Side-chain recognition between a minibinder and a PIN domain protein

The target is a predicted nucleic acid-binding protein from Pseudomonadota that contains a PIN domain.

Target sequence: MFVLDCSVALAWCFEDESSDYADKVLDCLEEQTALVPRLWHLEVLNVLVVGERRQRIQPPELQDFLKLLTALDIQTDKYSPIIEDNALFHLAQTHQLSAYDATYLALALREKLPLATQDKRLRQVAESLGCYFQIQP

Starting minibinder: MSAREEYERLEEAIREVREEFADLRERFRAVMADESLSRSERKRFVKDLFKEWQRLYITYEFLLRQLERVEARLQ

Co-folded model of the target and the binder:
């Protein structure tokens, strides 16, 4: 089981964000389950809506992507961040992460799971904390 | 091959890829509706369909880019 950042899932849709890392993470879903925070769904949807408006993806292919994506073994964390979550605020402040990136990191640390991400800053922090999801060649 | 002939070839190829997307949609519906599949079998088929979608989309974007270049030559 591993925490899946939005950046990796978006690499499965957009050619210019494609990577060997993202493809290997997708292969892991054959035998493993991805865990995502609730905000992940809004992040993915927002990027796809923007991508459609900028003609990076066409409407029928967008619908195909969404249907296939929801059928993959991706589970959603039961907890929502709350404004009184001092641990989340401290994590974001300490590592100079957005609230979104800190949410992924906090989930990975809480669940003691590796974090799969292509975001440079989030990757660097995850590596420094020993929770980066590494894919062997 | 003339620019007009190349344009028509690209349009046909794009139409064929759109037909492959339609076939993929039907196969996905069939996988989701098949009550005889185990949970692990369904996961494997869905992942394979997702990878097939990725390949189709890469081909589709390439063809659209080539069509745009040919259209510029016909202007």
């Amino acid at each position: 089981m591993f925490v899946l950042d939005c950046s990796v899932a978006l690499a499965w849709c957009f050619e210019d964000e494609s990577s060997d890392y993202a493809d290997k993470v997708l292969d892991c879903l054959e035998e493993q389950t991805a865990l995502v925070p609730r905000l992940w769904h809004l992040e993915v949807l927002n990027v796809l809506v923007v991508g459609e408006r900028r003609q990076r993806i066409q409407p029928p292919e967008l619908q195909d992507f969404l249907k296939l994506l929801t059928a993959l073994d991706i589970q959603t964390d039961k907890y929502s961040p709350i404004i009184e979550d001092n641990a989340l605020f401290h994590l974001a402040q300490t590592h100079q992460l957005s609230a979104y990136d800190a949410t992924y990191l906090a989930l990975a640390l809480r669940e003691k799971l590796p974090l799969a991400t292509q975001d440079k800053r989030l990757r660097q922090v995850a590596e420094s904390l020993g929770c980066y999801f590494q894919i062997q060649p | 091959m003339s620019a007009r002939e190349e344009y028509e070839r690209l349009e046909e190829a794009i139409r064929e890829v759109r037909e492959e997307f339609a076939d993929l949609r039907e196969r996905f519906r069939a996988v989701m509706a098949d009550e005889s599949l185990s949970r692990s079998e369904r996961k494997r088929f869905v992942k394979d369909l997702f990878k097939e979608w990725q390949r189709l989309y890469i081909t589709y974007e390439f063809l659209l880019r080539q069509l745009e270049r040919v259209e510029a030559r016909l202007q």

All structures and effects here are computed, so each verdict rests on a modelled interface and none on a laboratory measurement.

The binder mutant F21→Y/K47→E/R65→L is predicted to destabilize the complex greatly relative to the starting design. Originally, F21 in the first helix rests against target E61, K47 in the second forms salt bridges with target D27 and E30, and R65 has no steady partner. The mutant cannot be placed reliably on the target. A glutamate facing acidic residues is a plausible cause, although the mutation at 47 is not tested alone.

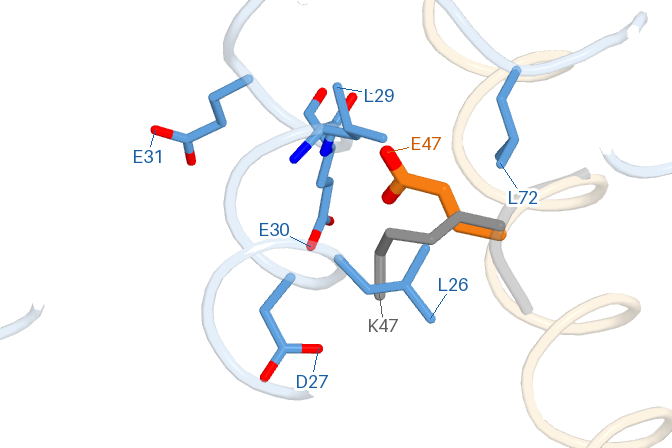
K47→E overlaid on the earlier pose, with the old side chain gray, the new one orange, and target residues including D27 and E30 blue. In every panel, a dashed line is a polar contact in that particular model; the discussion ignores those that don't recur across predictions.

With R18→H, predicted binding is weaker. Binder R18, in the first helix, only grazes target E61, and the histidine version has no dependable bound arrangement. So light a contact explains little, but arginine may supply a longer-range attraction to the acidic surface that a mostly neutral histidine cannot.

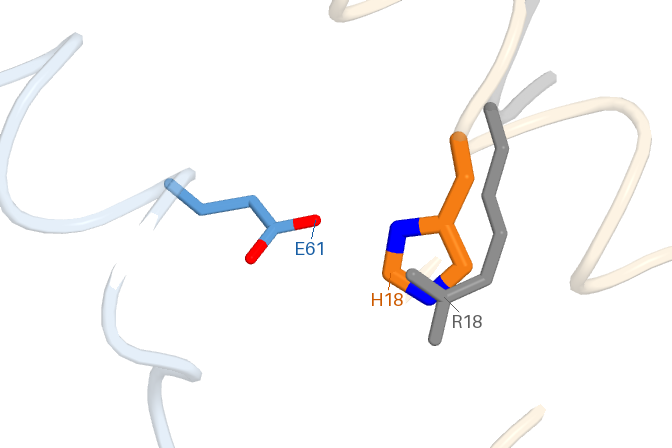
R18→H beside target E61.

R18→Q sends computed binding sharply down. Glutamine is polar and flexible but uncharged, and the binder's position becomes uncertain once it replaces the arginine near target E61. Both replacements at 18 are consistent with a role for positive charge, though the contacts do not show why glutamine fares worse.

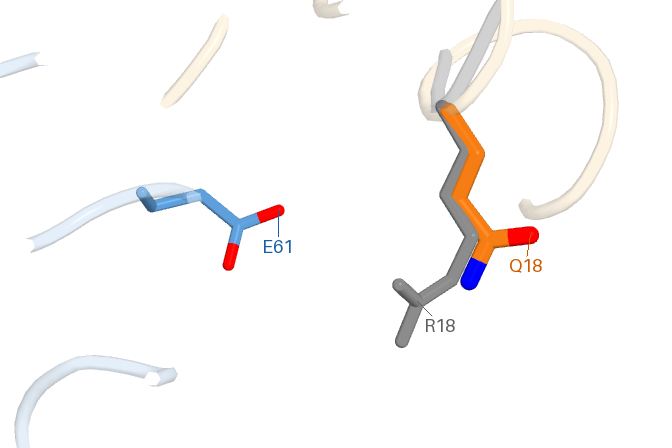
R18→Q superimposed on the earlier pose, near target E61.

The modelled interaction gets weaker with R25→K. Binder R25 extends from the first helix to lie against target D64 and form a salt bridge with it. Lysine keeps the charge, yet yields no trustworthy model of the complex. The site may therefore need the reach of arginine, or its flat guanidinium group, which can meet a carboxylate with paired hydrogen bonds.

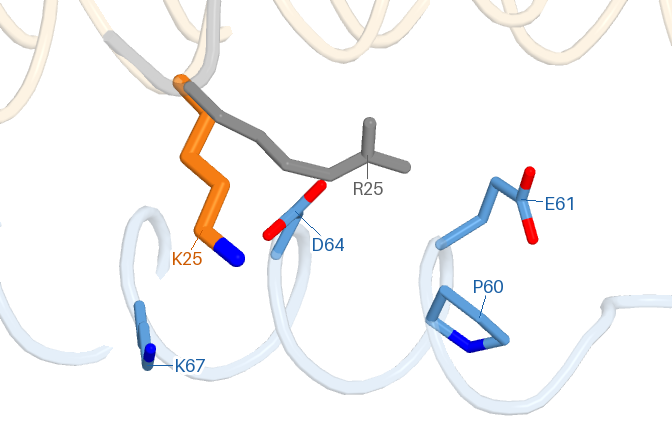
R25→K with target P60, E61, D64 and K67.

For R25→M, predicted binding is much weaker. Methionine offers a long side chain but cannot reproduce the salt bridge to target D64, and no clear docking arrangement emerges. Together with the lysine result, this suggests that both the charge and the shape of arginine count.

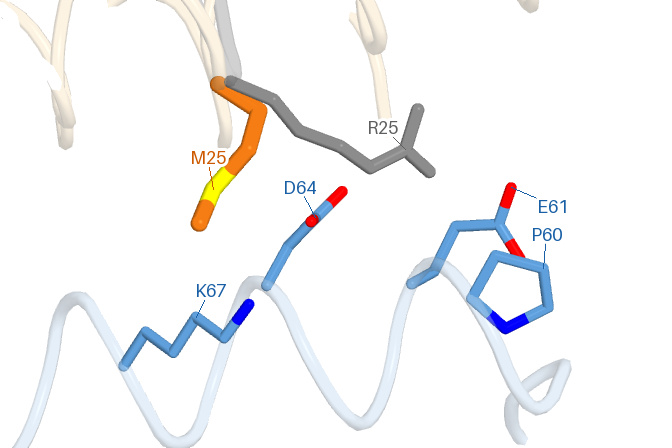
R25→M laid onto the earlier pose, near target E61 and D64.

F21→Y on its own leaves computed binding about unchanged, and the starting design remains the running best. Tyrosine leans on target E61 just as phenylalanine does. Elsewhere, binder W53 loses touch with target I57, binder Y57 gives up its hydrogen bond to the backbone of target R56, and binder Y60 leaves target Q58, all at little apparent cost. The earlier triple mutant's loss thus probably involves K47→E, R65→L or their combination with tyrosine.

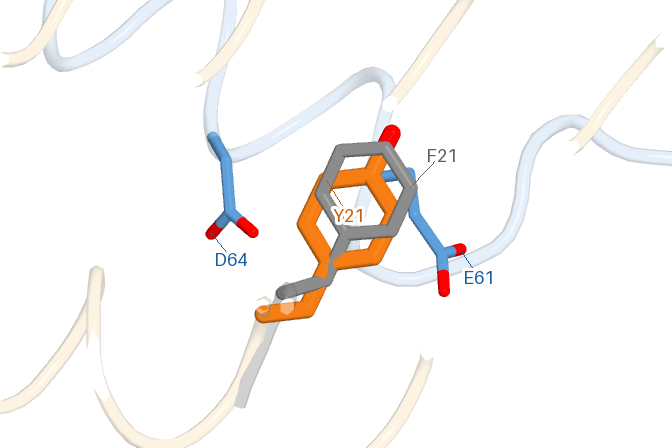
F21→Y next to target E61 and D64.

K43→R/K51→M/W53→R is predicted to destabilize the complex severely. In the second helix of the running best, K43 pairs with target D73, while K51 pairs with target D27 and touches L26. Binder W53 lies among target C13, I57, E61, F65 and L68. The mutant has no reliable placement. Putting a charge into that largely nonpolar patch and removing the bridge to D27 could both hurt, but their effects cannot be separated.

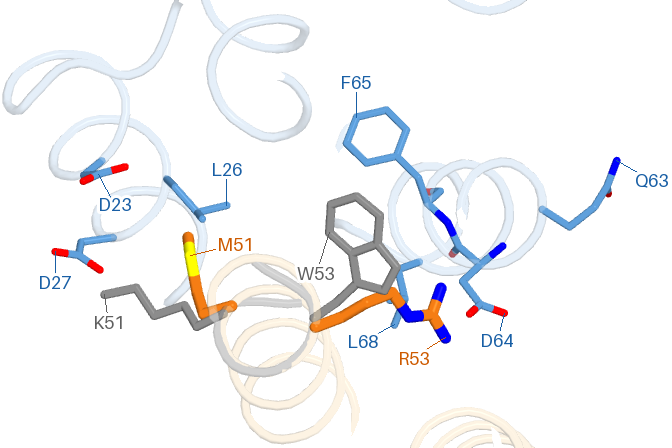
W53→R and K51→M overlaid on the earlier pose, with target L26, D27, F65 and L68.

With F50→M, computed binding goes up, and this mutant becomes the running best. Binder F50, in the second helix, occupies a hydrophobic patch made of target W12, L26, F65, L68, L69 and L72. Methionine stays against L26, F65, L68 and L69 while letting go of W12 and L72. Binder R25 gains a salt bridge to target E61 and binder Q54 a hydrogen bond to the backbone of target A11, although binder Y60 parts from target Q58. A flexible thioether may fit this patch more easily than a rigid ring, allowing neighbouring polar groups to settle onto their partners.

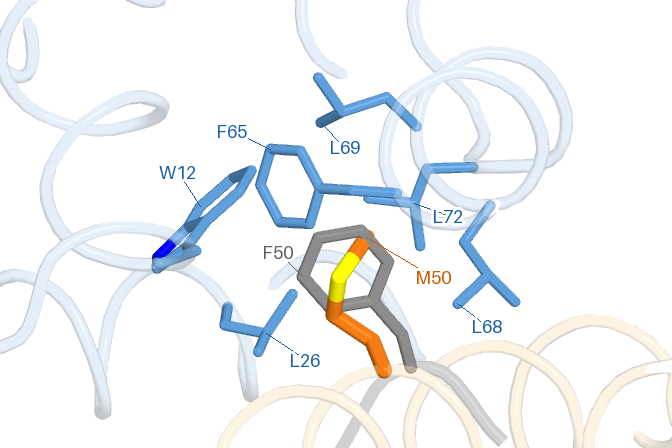
F50→M among target W12, L26, F65, L68, L69 and L72.

On the M50 background, R25→F makes the modelled interaction far weaker. The arginine it removes now bridges both target E61 and D64, and the phenylalanine mutant cannot be docked with confidence. An uncharged ring is presumably a poor substitute between these carboxylates.

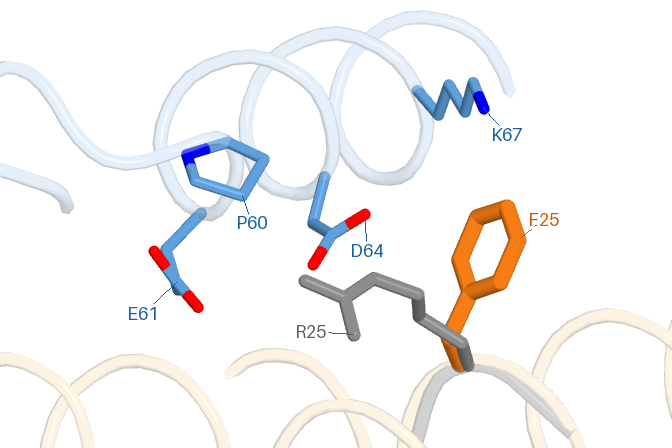
R25→F superimposed on the earlier pose, facing target E61, D64 and K67.

Predicted binding is much weaker for M32→I/W53→N/Y57→W. Beforehand, binder M32 in the first helix touches target A71, and binder Y57 only skims target C13, P59 and L62. Binder W53 covers target C13, E61, F65 and L68 and donates a hydrogen bond to the E61 backbone. The new contacts are too uncertain to read. A small polar asparagine would probably leave the nonpolar surface poorly covered, though the other mutations may share the blame.

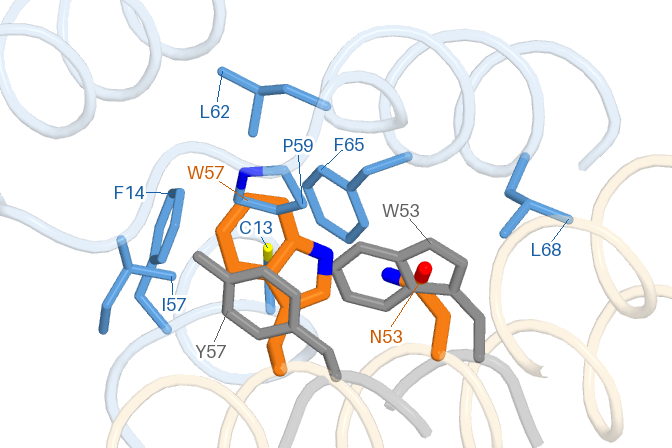
W53→N and Y57→W with target C13, P59, L62, F65 and L68.

Computed binding drops steeply with F28→W/E61→D/L67→F. Binder F28, in the first helix, lies across target K67, L68 and A71, whereas tryptophan keeps K67 and L68 but loses A71. Binder residue 61 trades a faint contact with target R53 for one with R56, and binder residue 67 loses its light touch on target R56. The bridge from binder R25 to target E61 also goes, as does the packing of binder K47 against target E30. The larger ring may shift the helices out of place, but this mutant does not isolate it.

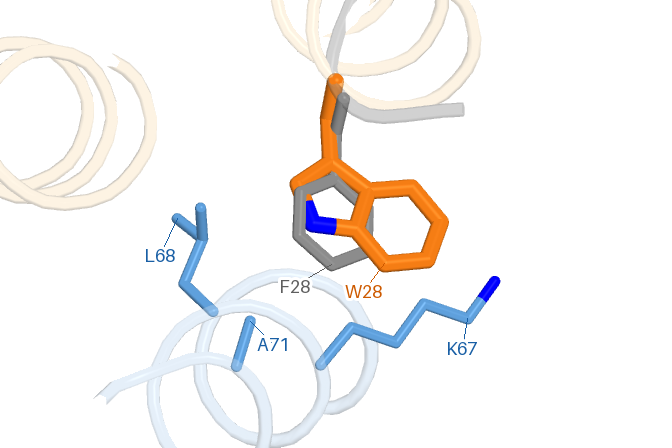
F28→W against target K67, L68 and A71.

R25→W/Q54→V/Y60→I is predicted to destabilize the complex strongly. Tryptophan rests on target D64 and K67 without the salt bridges that arginine makes. Valine still touches target W12 but cannot keep glutamine's hydrogen bonds to the backbone of target A11 and W12. Isoleucine merely brushes target E61, where tyrosine lay against target P59, and binder I58 leaves target E15. New bridges from binder R18 to target E61 and from binder K51 to target D23, with added K51 packing against target D27, evidently do not compensate. The location of a polar interaction seems to matter as much as its type.

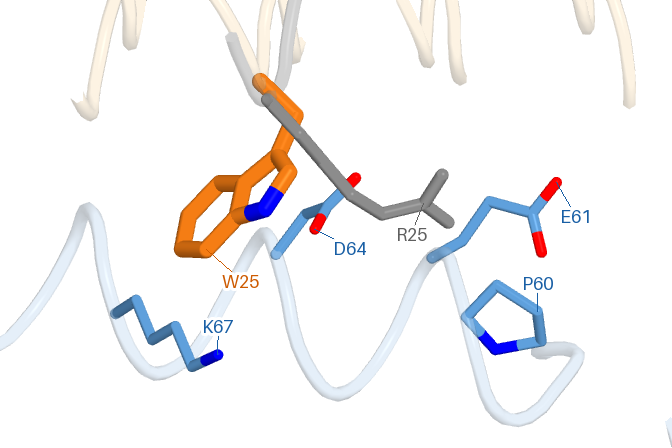
R25→W beside target P60, E61, D64 and K67.

After L24→M, the modelled interaction is far weaker. Binder L24, in the first helix, makes only marginal contact with target L68, and the mutant finds no well-defined position. The contacts do not explain so large a loss. One possibility is that the branched leucine helps hold the binder's own helices together.

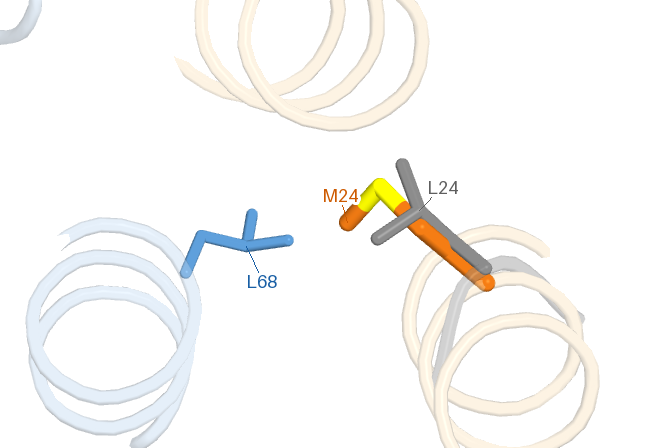
L24→M laid onto the earlier pose, near target L68.

K43→D/Q54→S/Y60→F takes computed binding down by a large margin. In the running best, binder K43 touches target E30 and forms a salt bridge with D73, binder Q54 bonds to the target backbone at A11 and W12, and binder Y60 meets target P59. The mutant's orientation is unresolved. Aspartate would bring negative charge to an acidic patch and serine may be too short to reach the backbone, so there is more than one likely cause.

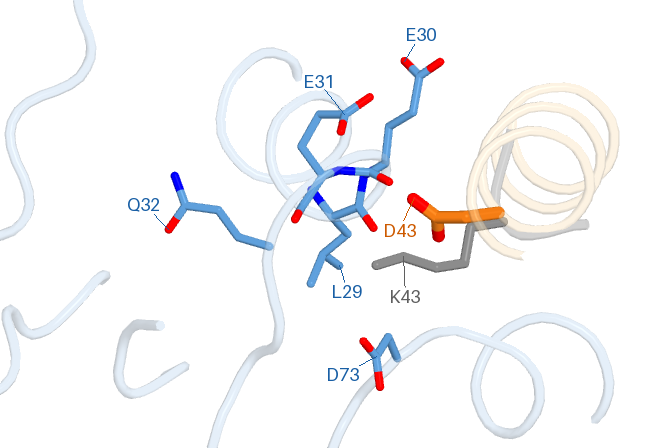
K43→D overlaid on the earlier pose, with target E30, E31 and D73.

With L49→V/W53→L/L67→M, predicted binding is much weaker. Binder L49 and L67 make only glancing contacts, with target L68 and R56 respectively, while binder W53 sits centrally against target C13, E61, F65 and L68. No convincing bound structure results. Since leucine is nonpolar too, hydrophobicity alone may not suffice at 53, although the accompanying mutations leave that open.

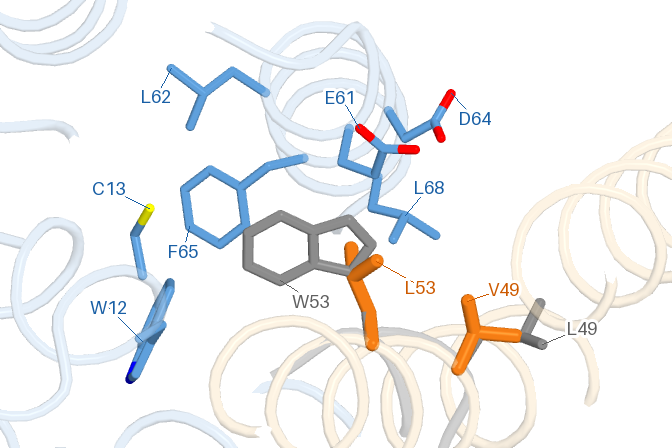
W53→L and L49→V superimposed on the earlier pose, with target C13, E61, F65 and L68.

W53→F/Q54→H/Y57→Q is predicted to stabilize the complex greatly, and all three mutations join M50 in the running best. Binder F53 gives up tryptophan's backbone hydrogen bond but retains target C13, E61, F65 and L68 and adds D64. Binder H54 keeps the hydrogen bond to the backbone of target A11, exchanges the one to W12 for one to S18, and lies against W12 and C13. Binder Q57 replaces tyrosine's loose contacts by settling against target C13 and bonding to the backbone of target R56.

Farther along the second helix, binder E61 gains a salt bridge with target R56 and a hydrogen bond to the backbone of target E15. A reasonable inference is that smaller side chains at 53 and 57 let the helix seat more closely while a ring still covers the nonpolar patch. The gain belongs to the set, since no member is tested alone.

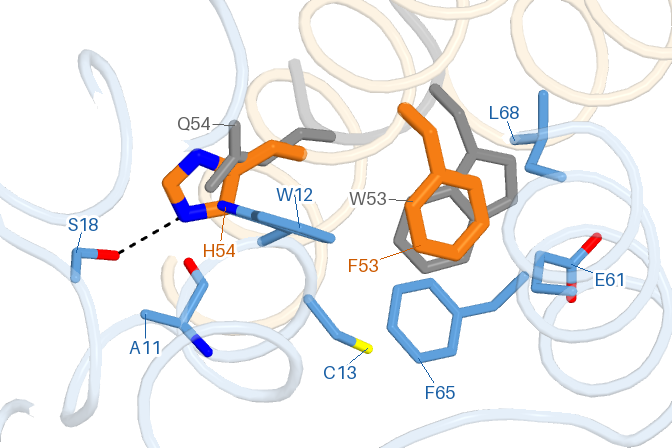
W53→F and Q54→H among target A11, W12, C13, S18, F65 and L68.

R29→E makes no appreciable difference to predicted binding and is not carried forward. Neither the arginine nor the glutamate at this first-helix position has a lasting contact with the target. Charge reversal is probably tolerated because there is no partner to lose.

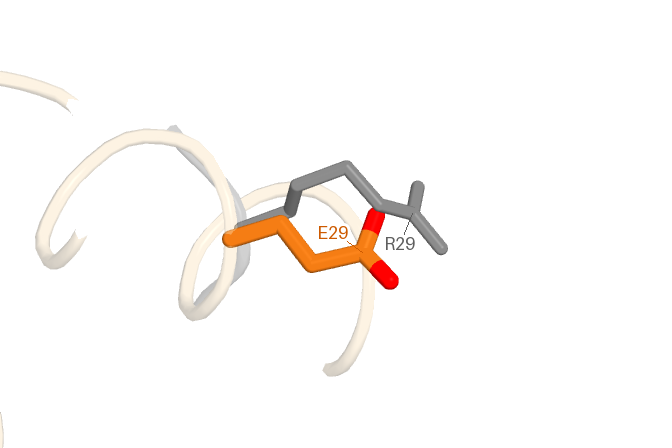
R29→E, with no target residue close enough to be drawn.

Computed binding falls sharply with F21→L. Leucine still touches target E61, and binder Y60 gains contact with target Q58, but the salt bridge from binder E61 to target R56 disappears. Because tyrosine is tolerated here in the starting design, an aromatic ring may help set the position of the helices. The local contacts alone do not account for the loss.

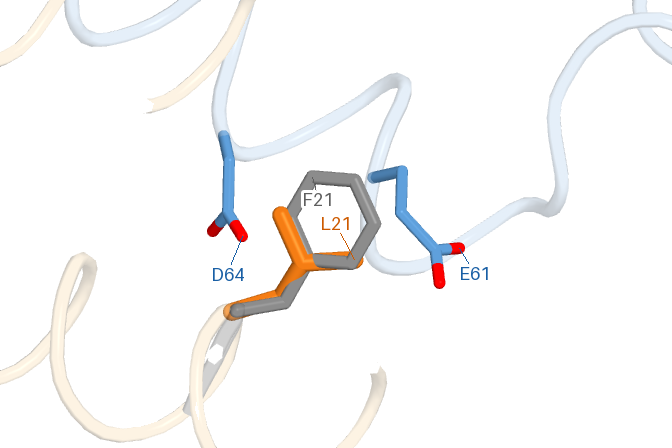
F21→L next to target E61 and D64.

The best design overall carries F50→M/W53→F/Q54→H/Y57→Q. Its interface is modelled with confidence, and its predicted binding is far stronger than that of the starting design.

Final minibinder: MSAREEYERLEEAIREVREEFADLRERFRAVMADESLSRSERKRFVKDLMKEFHRLQITYEFLLRQLERVEARLQ

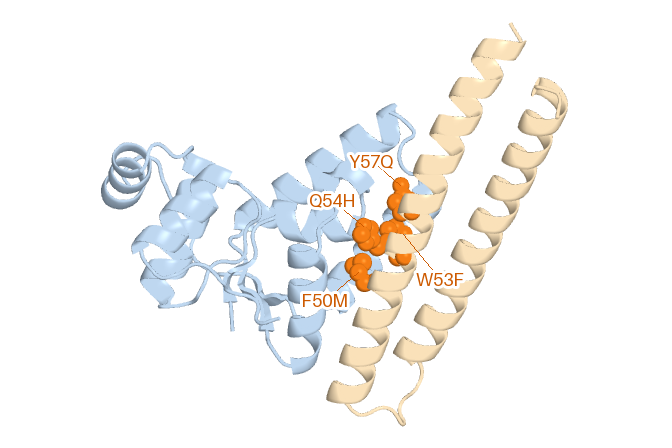
The final complex, with the target pale blue, the binder pale orange and the side chains that differ from the start as orange spheres.

For this target, the predictions favor a well-fitted nonpolar centre. Binder F28, a flexible methionine at 50 and a compact aromatic ring at 53 cover the surface around target L26, F65, L68, L69 and A71. Beside them, histidine at 54 and glutamine at 57, favored as a set with F53, provide hydrogen bonds to target S18 and to the backbone at A11 and R56.

Around that centre, the predictions favor complementary charge: arginine at binder 25 for target E61 and D64, lysines at binder 43, 47 and 51 for target D73, E30 and D27, and glutamate at binder 61 for target R56. They also favor keeping binder R18, L24 and an aromatic residue at 21, despite their modest contacts. They argue against replacing binder R25, even with lysine. Less directly, because the evidence comes from combined mutations, they disfavor acidic residues at binder 43 and 47, tryptophan at 28, nonaromatic residues at 53 and short side chains at 54.